# Nanobody substitutions against a Nocardia YwqK family antitoxin

The target is a YwqK family antitoxin from a Nocardia toxin-antitoxin system: MTETARIFSLNGDEMLRVNAEELVEADYDDKYDFYYQGQPFTGEMIETTSDGEMIGVTTYRDGVPDGPEREWYPDGSLRLEGQSKNGDPVGEWREWHPNGQISRQQRFGTGGVSLWQKHWDENGQLIWDTED

The starting binder is a nanobody, numbered sequentially along its chain: EVQLVESGGGQVETGGSLRLSCQASGSSYFIDRMAWFRQRPGKEREFVATIRIRSGSTTYGSSVKGRFTISRDNAKSTVYLQMNSLKPEDTAVYYCYAHHKVFESWGQGTQVTVSS

A model of the two together, with the target as the first chain:
Amino acid sequence: MTETARIFSLNGDEMLRVNAEELVEADYDDKYDFYYQGQPFTGEMIETTSDGEMIGVTTYRDGVPDGPEREWYPDGSLRLEGQSKNGDPVGEWREWHPNGQISRQQRFGTGGVSLWQKHWDENGQLIWDTED
Amino acid sequence: EVQLVESGGGQVETGGSLRLSCQASGSSYFIDRMAWFRQRPGKEREFVATIRIRSGSTTYGSSVKGRFTISRDNAKSTVYLQMNSLKPEDTAVYYCYAHHKVFESWGQGTQVTVSS
Repeated sequence: MTETARIFSLNGDEMLRVNAEELVEADYDDKYDFYYQGQPFTGEMIETTSDGEMIGVTTYRDGVPDGPEREWYPDGSLRLEGQSKNGDPVGEWREWHPNGQISRQQRFGTGGVSLWQKHWDENGQLIWDTED
Repeated sequence: EVQLVESGGGQVETGGSLRLSCQASGSSYFIDRMAWFRQRPGKEREFVATIRIRSGSTTYGSSVKGRFTISRDNAKSTVYLQMNSLKPEDTAVYYCYAHHKVFESWGQGTQVTVSS
């Protein structure tokens, strides 16, 4: 039996937190990514290691990503963060190397259009930039 | 960053079979799905098949359903495309694709040529 916790947002909205293994994946051409109990999923999808450590949290609304997303390495250090709106990425998305140096940054505009991205190596050296 | 290496392309007669492979390496830890796309001569790149890495769930483009099968070997970080009953219209460059959130990677492509 799986336990689902309820979490209220800052504005008082109720939010479910459900392990990804409990969600039903939609087909490739469906407009939704996940269903929960027969409905497009709304809430936080969590991902864990086999040892139970949380390594990802993705916010969903009506079956698509909407809100913040974060991932961690198993040791708890931040690996990735960003946010989505109505299924599209928005704003800045960042990824880090295990040592804490930024490894990737990408900015999205209207409709999820990628505007630019940069990549760095583990020593903080810029190794790729779409501006070129 | 994820690197994808395709193999298994080549020339085959109508009705024949080929099996493509795509091995993922690098930061492949969180890949949530892998897929095959193809670009036929003079056409835009089109979807062929996808597999969700965690669940194994698969989906196919309508032109290949029933003839192509995508599969995975997670221990080798590899996906395969078994292509049966090949037709001349399957002639294309086939591309491997991997997705993780908003980040994606593409392979260099492998040519499949189906002769009459």

All structures and binding effects here are computed predictions, which only experiments could confirm.

## The CDR loops and the target's glutamates

If Lys101His and Val102Met in CDR3 were the only differences from the starting design, would binding remain the same? No, it is predicted to fall sharply. Lys101 forms a salt bridge with target Glu69 and a hydrogen bond with Thr58, while Val102 nestles against target Pro89, Trp93 and Phe108. The candidate has no reliable pose, but histidine is shorter than lysine and mostly neutral, so it probably gives up the salt bridge.

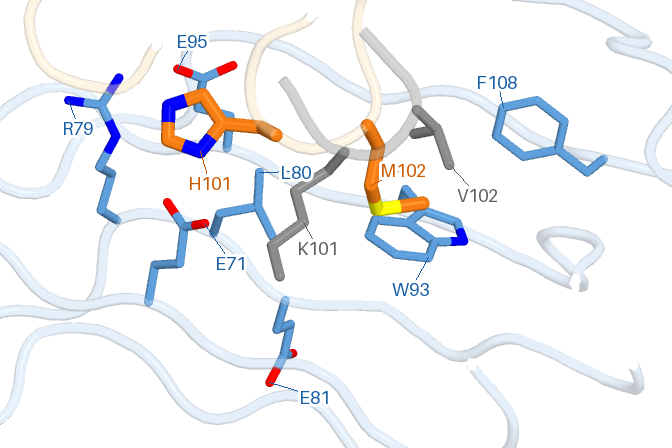
Lys101His and Val102Met are overlaid on the starting pose, with old side chains gray, new ones orange and target residues, including Leu80, Trp93 and Phe108, blue. These views use one predicted model apiece and draw its polar contacts as dashes; the text follows the consensus of the predictions, so the two can differ.

Suppose we swap in Tyr29Asp in CDR1 and Arg52His in CDR2. Would that be an upgrade? No, it is a predicted downgrade. Tyr29 rests on target Pro74, and Arg52 pairs with target Glu25. Where the replacements sit is uncertain, although removing a positive charge and adding a negative one plausibly suits this largely acidic surface poorly.

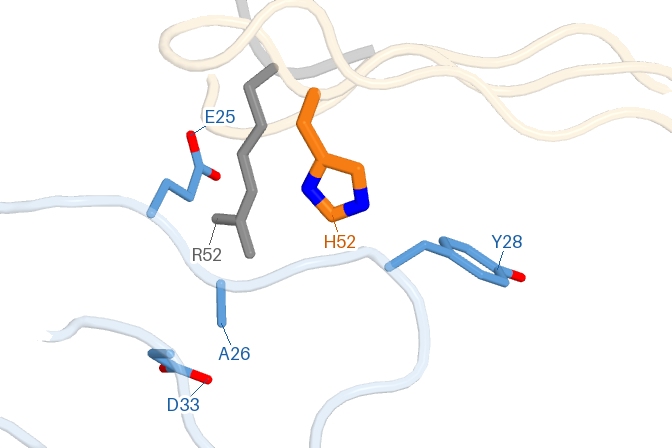
Arg52His is shown near target Glu25, Ala26 and Tyr28.

Do Arg54Gly in CDR2 and Lys101Asp strengthen or weaken the complex? They weaken it greatly in the prediction. Arg54 has no consistent partner in the starting design, whereas Lys101 pairs with target Glu69. No trustworthy structure emerges, but an aspartate facing that glutamate would likely turn attraction into repulsion.

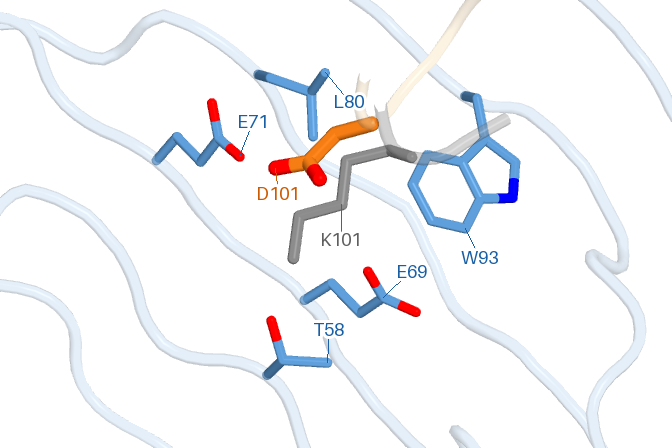
Lys101Asp is laid onto the starting pose beside target Thr58, Glu69 and Glu71.

Where would you sort the CDR3 pair His100Lys and Lys101Tyr: stronger binder, weaker binder or no change? It is a much weaker predicted binder. His100 lies against target Glu71 and hydrogen-bonds to it, while Lys101 engages target Glu69. The new contacts cannot be assigned, but the result suggests that a lysine one position earlier cannot simply stand in for this arrangement.

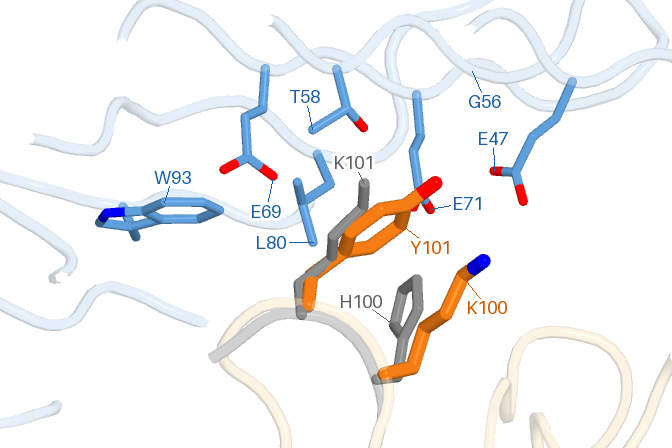
His100Lys and Lys101Tyr are superimposed on the starting pose near target Glu69, Glu71 and Trp93.

Can you tell whether His100Asp with Val102Ile compromises binding? Yes, predicted binding suffers badly, and the starting design remains the current lead. Aspartate could repel target Glu71, the histidine's partner, and isoleucine could crowd the valine's place by target Trp93 and Phe108. Without a dependable pose, both explanations are inferences.

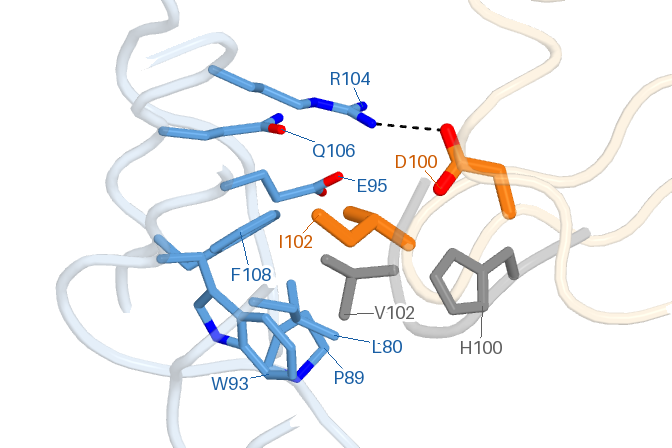
His100Asp and Val102Ile appear with target Pro89, Trp93 and Phe108.

## The flanks of the interface

If only Tyr29Thr in CDR1 and Ser105Asp in CDR3 changed, would binding stay the same? No, it is predicted to rise greatly. Ser105 has no stable contact, but Asp105 forms a salt bridge with target Arg104. Thr29 gives up the tyrosine's packing on target Pro74 and only grazes Ile55. Elsewhere, binder Glu1 gains packing against target Arg104 and a backbone hydrogen bond to Glu95, and binder Phe30 reaches target Glu47.

The new charge pair is an appealing explanation, though the substitutions arrive together and neither can claim the gain alone. Both carry forward, and this candidate becomes the current lead.

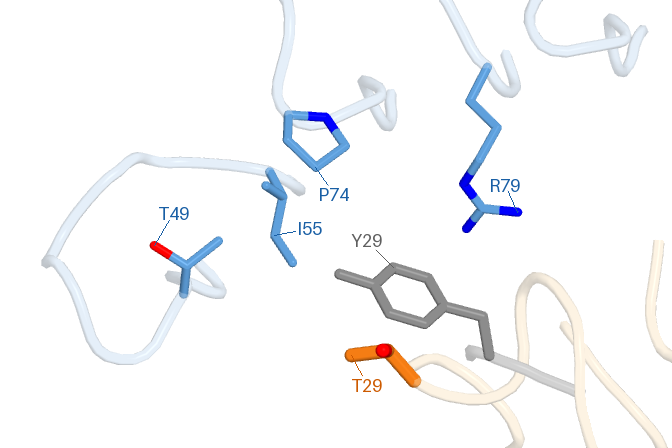
Tyr29Thr is shown among target Ile55, Pro74 and Arg79.

Suppose Ser55Tyr in CDR2 and Phe103Tyr in CDR3 go into this lead. Is that an upgrade? No, it is a large computed downgrade. Ser55 sits against target Glu25 with a backbone hydrogen bond, and Phe103 lies among target Leu80, Trp93, Arg94, Glu95 and Arg104. The candidate cannot be placed with confidence. Either the bulk at 55 or the hydroxyl at 103 may be hard to accommodate.

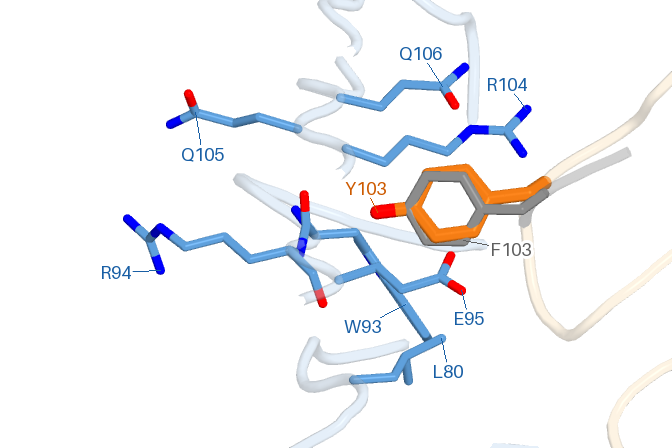
Phe103Tyr is drawn with target Leu80, Trp93, Glu95 and Arg104.

Do Ser55Arg and Thr59Tyr, both in CDR2, strengthen or weaken the complex? They do neither appreciably in the prediction, and the lead stays. Arg55 hydrogen-bonds to the backbone of target Glu25, the serine's partner, and adds a salt bridge to Asp27. However, Tyr59 loses the threonine's faint contact with target Tyr28, and binder Arg54 comes away from target Phe34. The gains and losses may cancel.

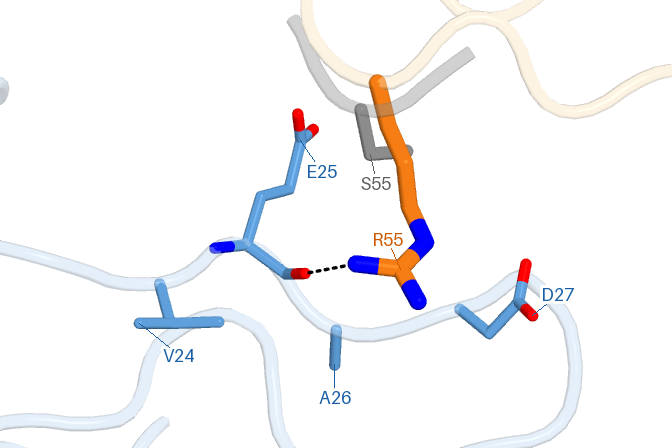
Ser55Arg appears beside target Glu25, Ala26 and Asp27.

## The aromatic contacts of CDR1 and CDR3

Which bin takes Phe30Arg with Phe103Thr: stronger, weaker or unchanged? The prediction is far weaker. In CDR1, Phe30 lies against target Glu47, Ile55, Glu71 and Arg79. Arg30 forms salt bridges with those glutamates but comes close to the like charge of Arg79. Thr103 hydrogen-bonds to target Glu95 while surrendering the ring's broad packing, and binder Glu1 and Arg54 also lose contacts. The new polar interactions apparently cannot cover these costs.

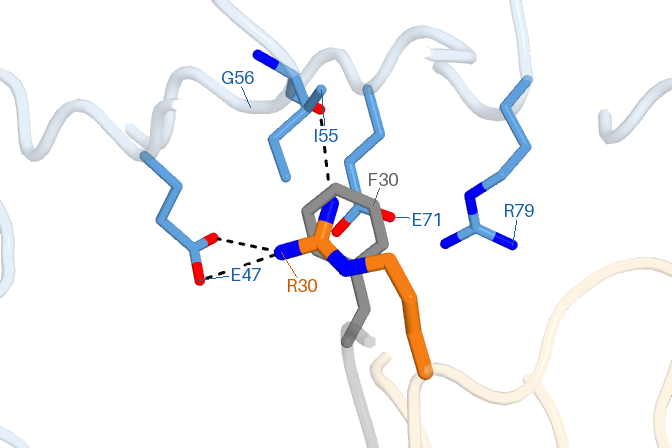
Phe30Arg is shown with target Glu47, Ile55, Glu71 and Arg79.

Would you say Arg54Lys with Phe103Tyr compromises binding? Yes, severely, according to the prediction. In the current lead, Arg54 leans on target Phe34 and pairs with Glu47. Lysine keeps the charge but lacks arginine's flat end group. The candidate's geometry is unresolved, yet another large loss involving Tyr103 hints that the site by target Leu80 and Trp93 tolerates a hydroxyl poorly.

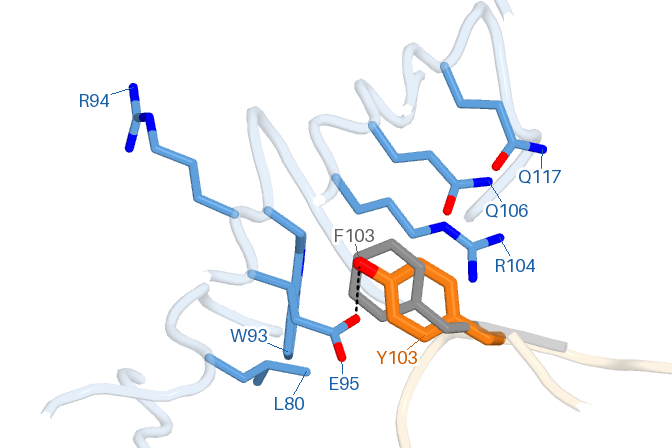
Phe103Tyr appears among target Leu80, Trp93, Gln106 and Gln117.

If Phe30Arg and Asp105Ser were the only differences from the current lead, would binding hold steady? No, it is predicted to drop steeply. Arg30 again pairs with target Glu47 and Glu71 while sitting near the positive Arg79. Ser105 merely brushes target Arg104, so that salt bridge disappears, and binder Glu1 and Val102 lose backbone hydrogen bonds. Fresh contacts from binder Ser27 and Ser28 evidently do not compensate.

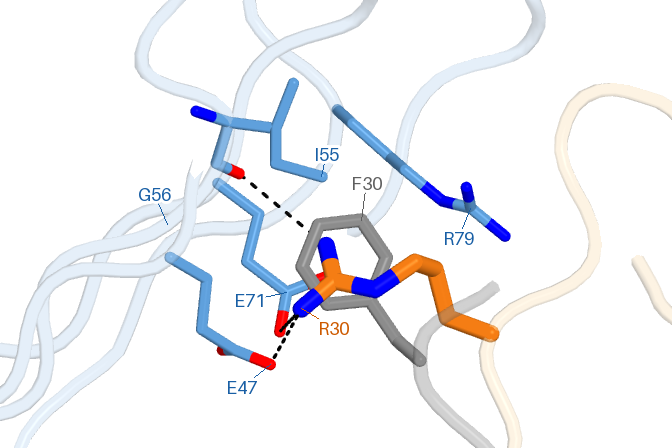
Phe30Arg is drawn near target Glu47, Glu71 and Arg79.

Suppose we bring in Phe30Ile and Lys101His. Would binding get an upgrade? No, the model gives a downgrade. Ile30 keeps much of the ring's packing, though not against target Arg79. His101 still touches target Leu80 and Trp93, but it loses Thr58 and offers Glu69 a hydrogen bond in place of a salt bridge. Neighboring CDR3 residues lose contacts too, which seems to outweigh the gains at binder Ser28 and Thr29.

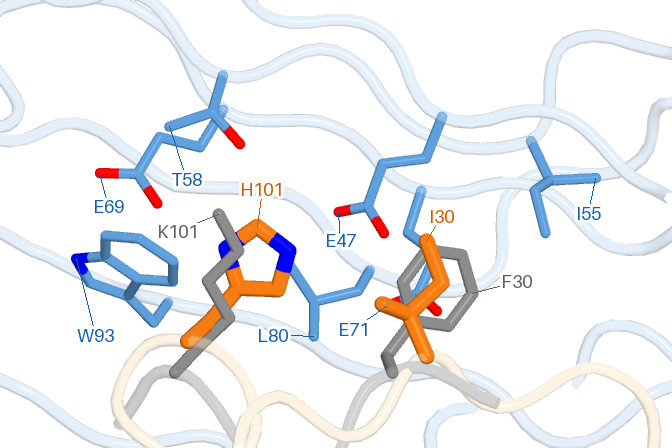
Phe30Ile and Lys101His are shown with target Ile55, Glu69, Glu71 and Trp93.

Do Phe103Val and Asp105Thr tighten or loosen the complex? They are predicted to loosen it greatly. Both residues in the lead engage target Arg104, the ring by packing and the aspartate by charge. Although no credible pose is available, a small valine and a neutral threonine would probably forfeit much of that grip.

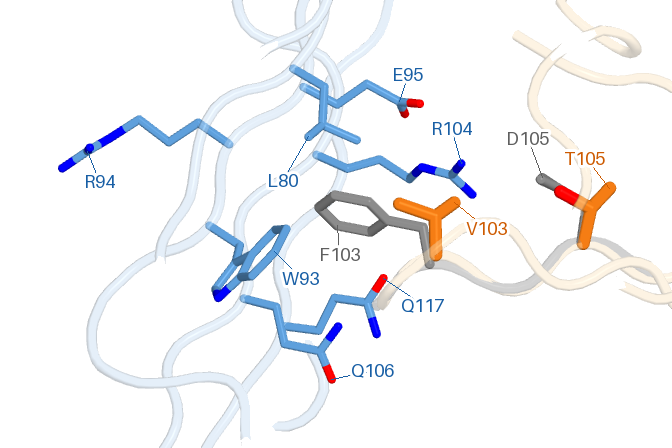
Phe103Val and Asp105Thr are overlaid on the lead's pose near target Trp93, Glu95 and Arg104.

How would you sort Phe30His with Lys101Gln: stronger, weaker or no change? It belongs with the much weaker predicted binders. Histidine puts a more polar ring where Phe30 meets target Ile55, and glutamine lacks the charge that Lys101 offers target Glu69. This reasoning rests on the lead's contacts, since the candidate's own are uncertain.

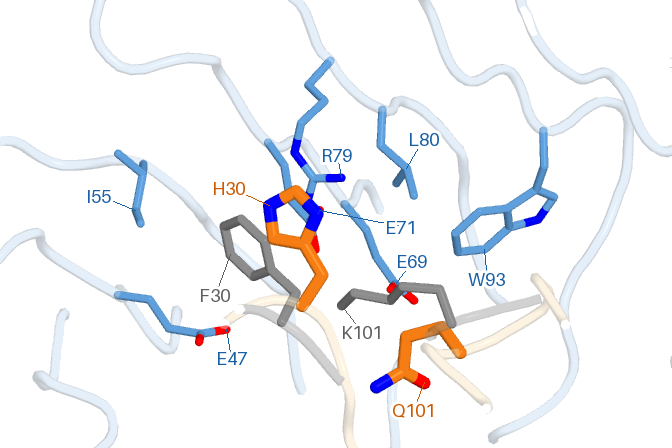
Phe30His and Lys101Gln are laid onto the lead's pose by target Ile55, Glu69 and Arg79.

Can you tell whether Phe30Val with Phe103Leu compromises binding? Yes, computed binding is heavily compromised. The lead's rings cover target Ile55 and Arg79 at one site and Leu80 and Trp93 at the other. The candidate finds no clear placement, but both replacements are nonpolar, which suggests that hydrophobicity alone is insufficient at one or both positions.

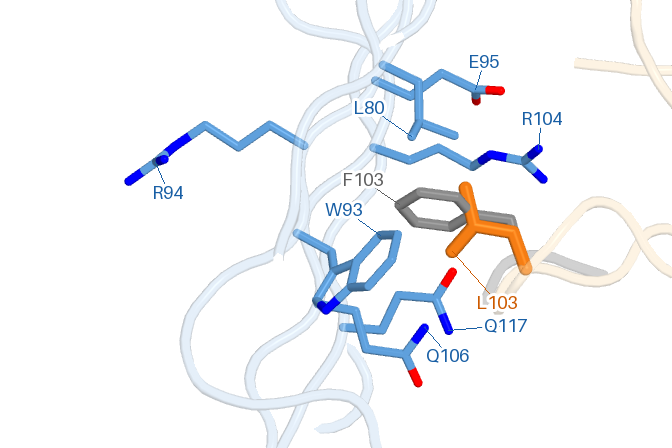
Phe103Leu is superimposed on the lead's pose among target Leu80, Trp93 and Arg104.

## CDR2 at target Tyr28, and the other loops

If Ile51Phe in CDR2 and Val102Leu were the only changes, would binding remain the same? No, a large decrease is predicted. Ile51 only skims target Tyr28, while Val102 fits against target Pro89, Trp93 and Phe108 and makes a backbone hydrogen bond to Gln106. With no settled structure, the cause is open: leucine may fit that site poorly, or phenylalanine may disturb the nanobody's own packing.

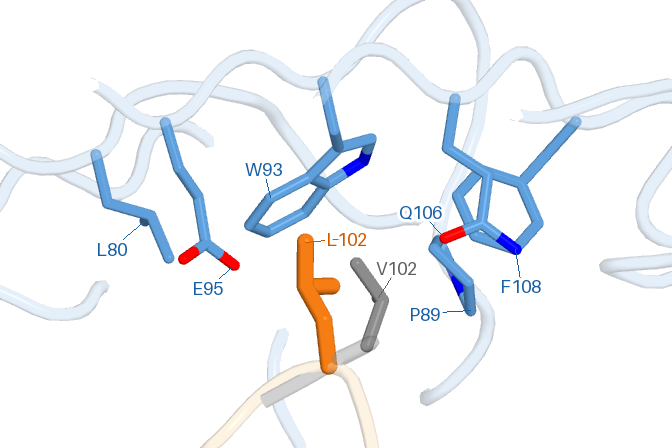
Val102Leu is shown beside target Pro89, Trp93 and Phe108.

Suppose Phe30Tyr in CDR1 and Ser57Lys in CDR2 are swapped in. Would that be an upgrade? Yes, it is a predicted upgrade, and both carry forward. Tyr30 no longer rests on target Glu47 and Glu71, but it keeps Ile55 and Arg79 and adds a hydrogen bond to the backbone of Trp72. Where Ser57 simply touches target Tyr28, Lys57 makes a backbone hydrogen bond to it, bonds to the backbone of target Glu25 and forms a salt bridge with Asp27. Either substitution, or both, could supply the gain.

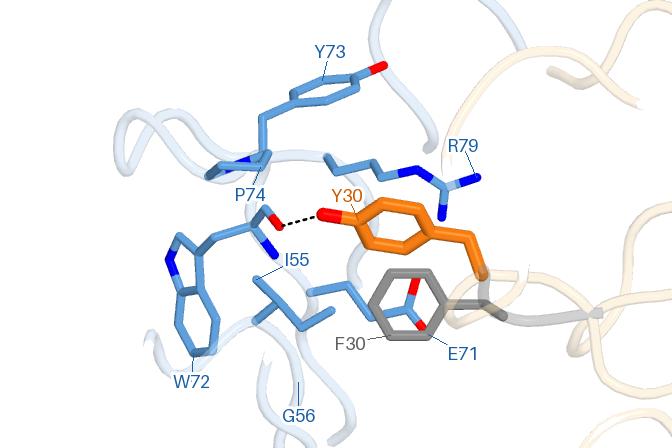
Phe30Tyr is drawn with target Ile55, Trp72 and Arg79.

## What this target wants from a binder

The best design overall carries Tyr29Thr, Phe30Tyr, Ser57Lys and Ser105Asp, and is predicted to bind far better than the start, with a confidently modelled interface: EVQLVESGGGQVETGGSLRLSCQASGSSTYIDRMAWFRQRPGKEREFVATIRIRSGKTTYGSSVKGRFTISRDNAKSTVYLQMNSLKPEDTAVYYCYAHHKVFEDWGQGTQVTVSS

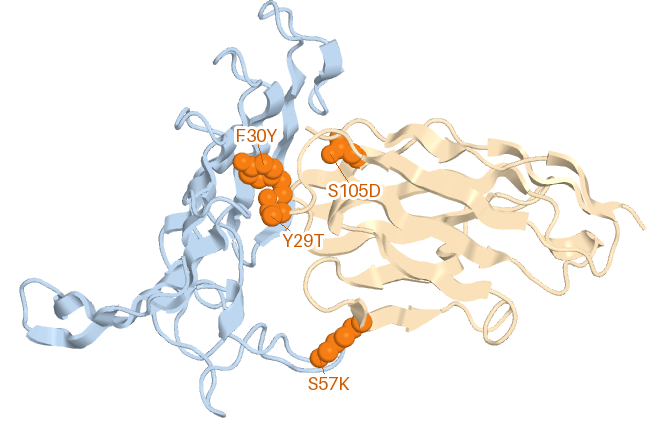
The final complex shows the target in pale blue and the binder in pale orange, with side chains that differ from the start as orange spheres.

The predictions favor a CDR3 that combines matched polar groups with close packing. His100 serves target Glu71, and the long, positive Lys101 reaches target Glu69. A compact Val102 and an aromatic Phe103 cover the surface around target Trp93, while an acidic Asp105 meets target Arg104.

In CDR1, they favor phenylalanine or tyrosine at 30, against target Ile55 and Arg79, and accept a small threonine at 29. In CDR2, they favor long, positive side chains, with Arg52, Arg54 and Lys57 facing target Glu25, Glu47 and Asp27, respectively.

They disfavor acids facing the target's glutamates, loss of the charge at 101, larger residues at 102 and every tested replacement of Phe103. Arginine at 30 also looks unpromising despite its salt bridges, so a new contact has to be weighed against what it displaces. Because every candidate changes two residues, these preferences are inferences, firmest where different pairings point the same way.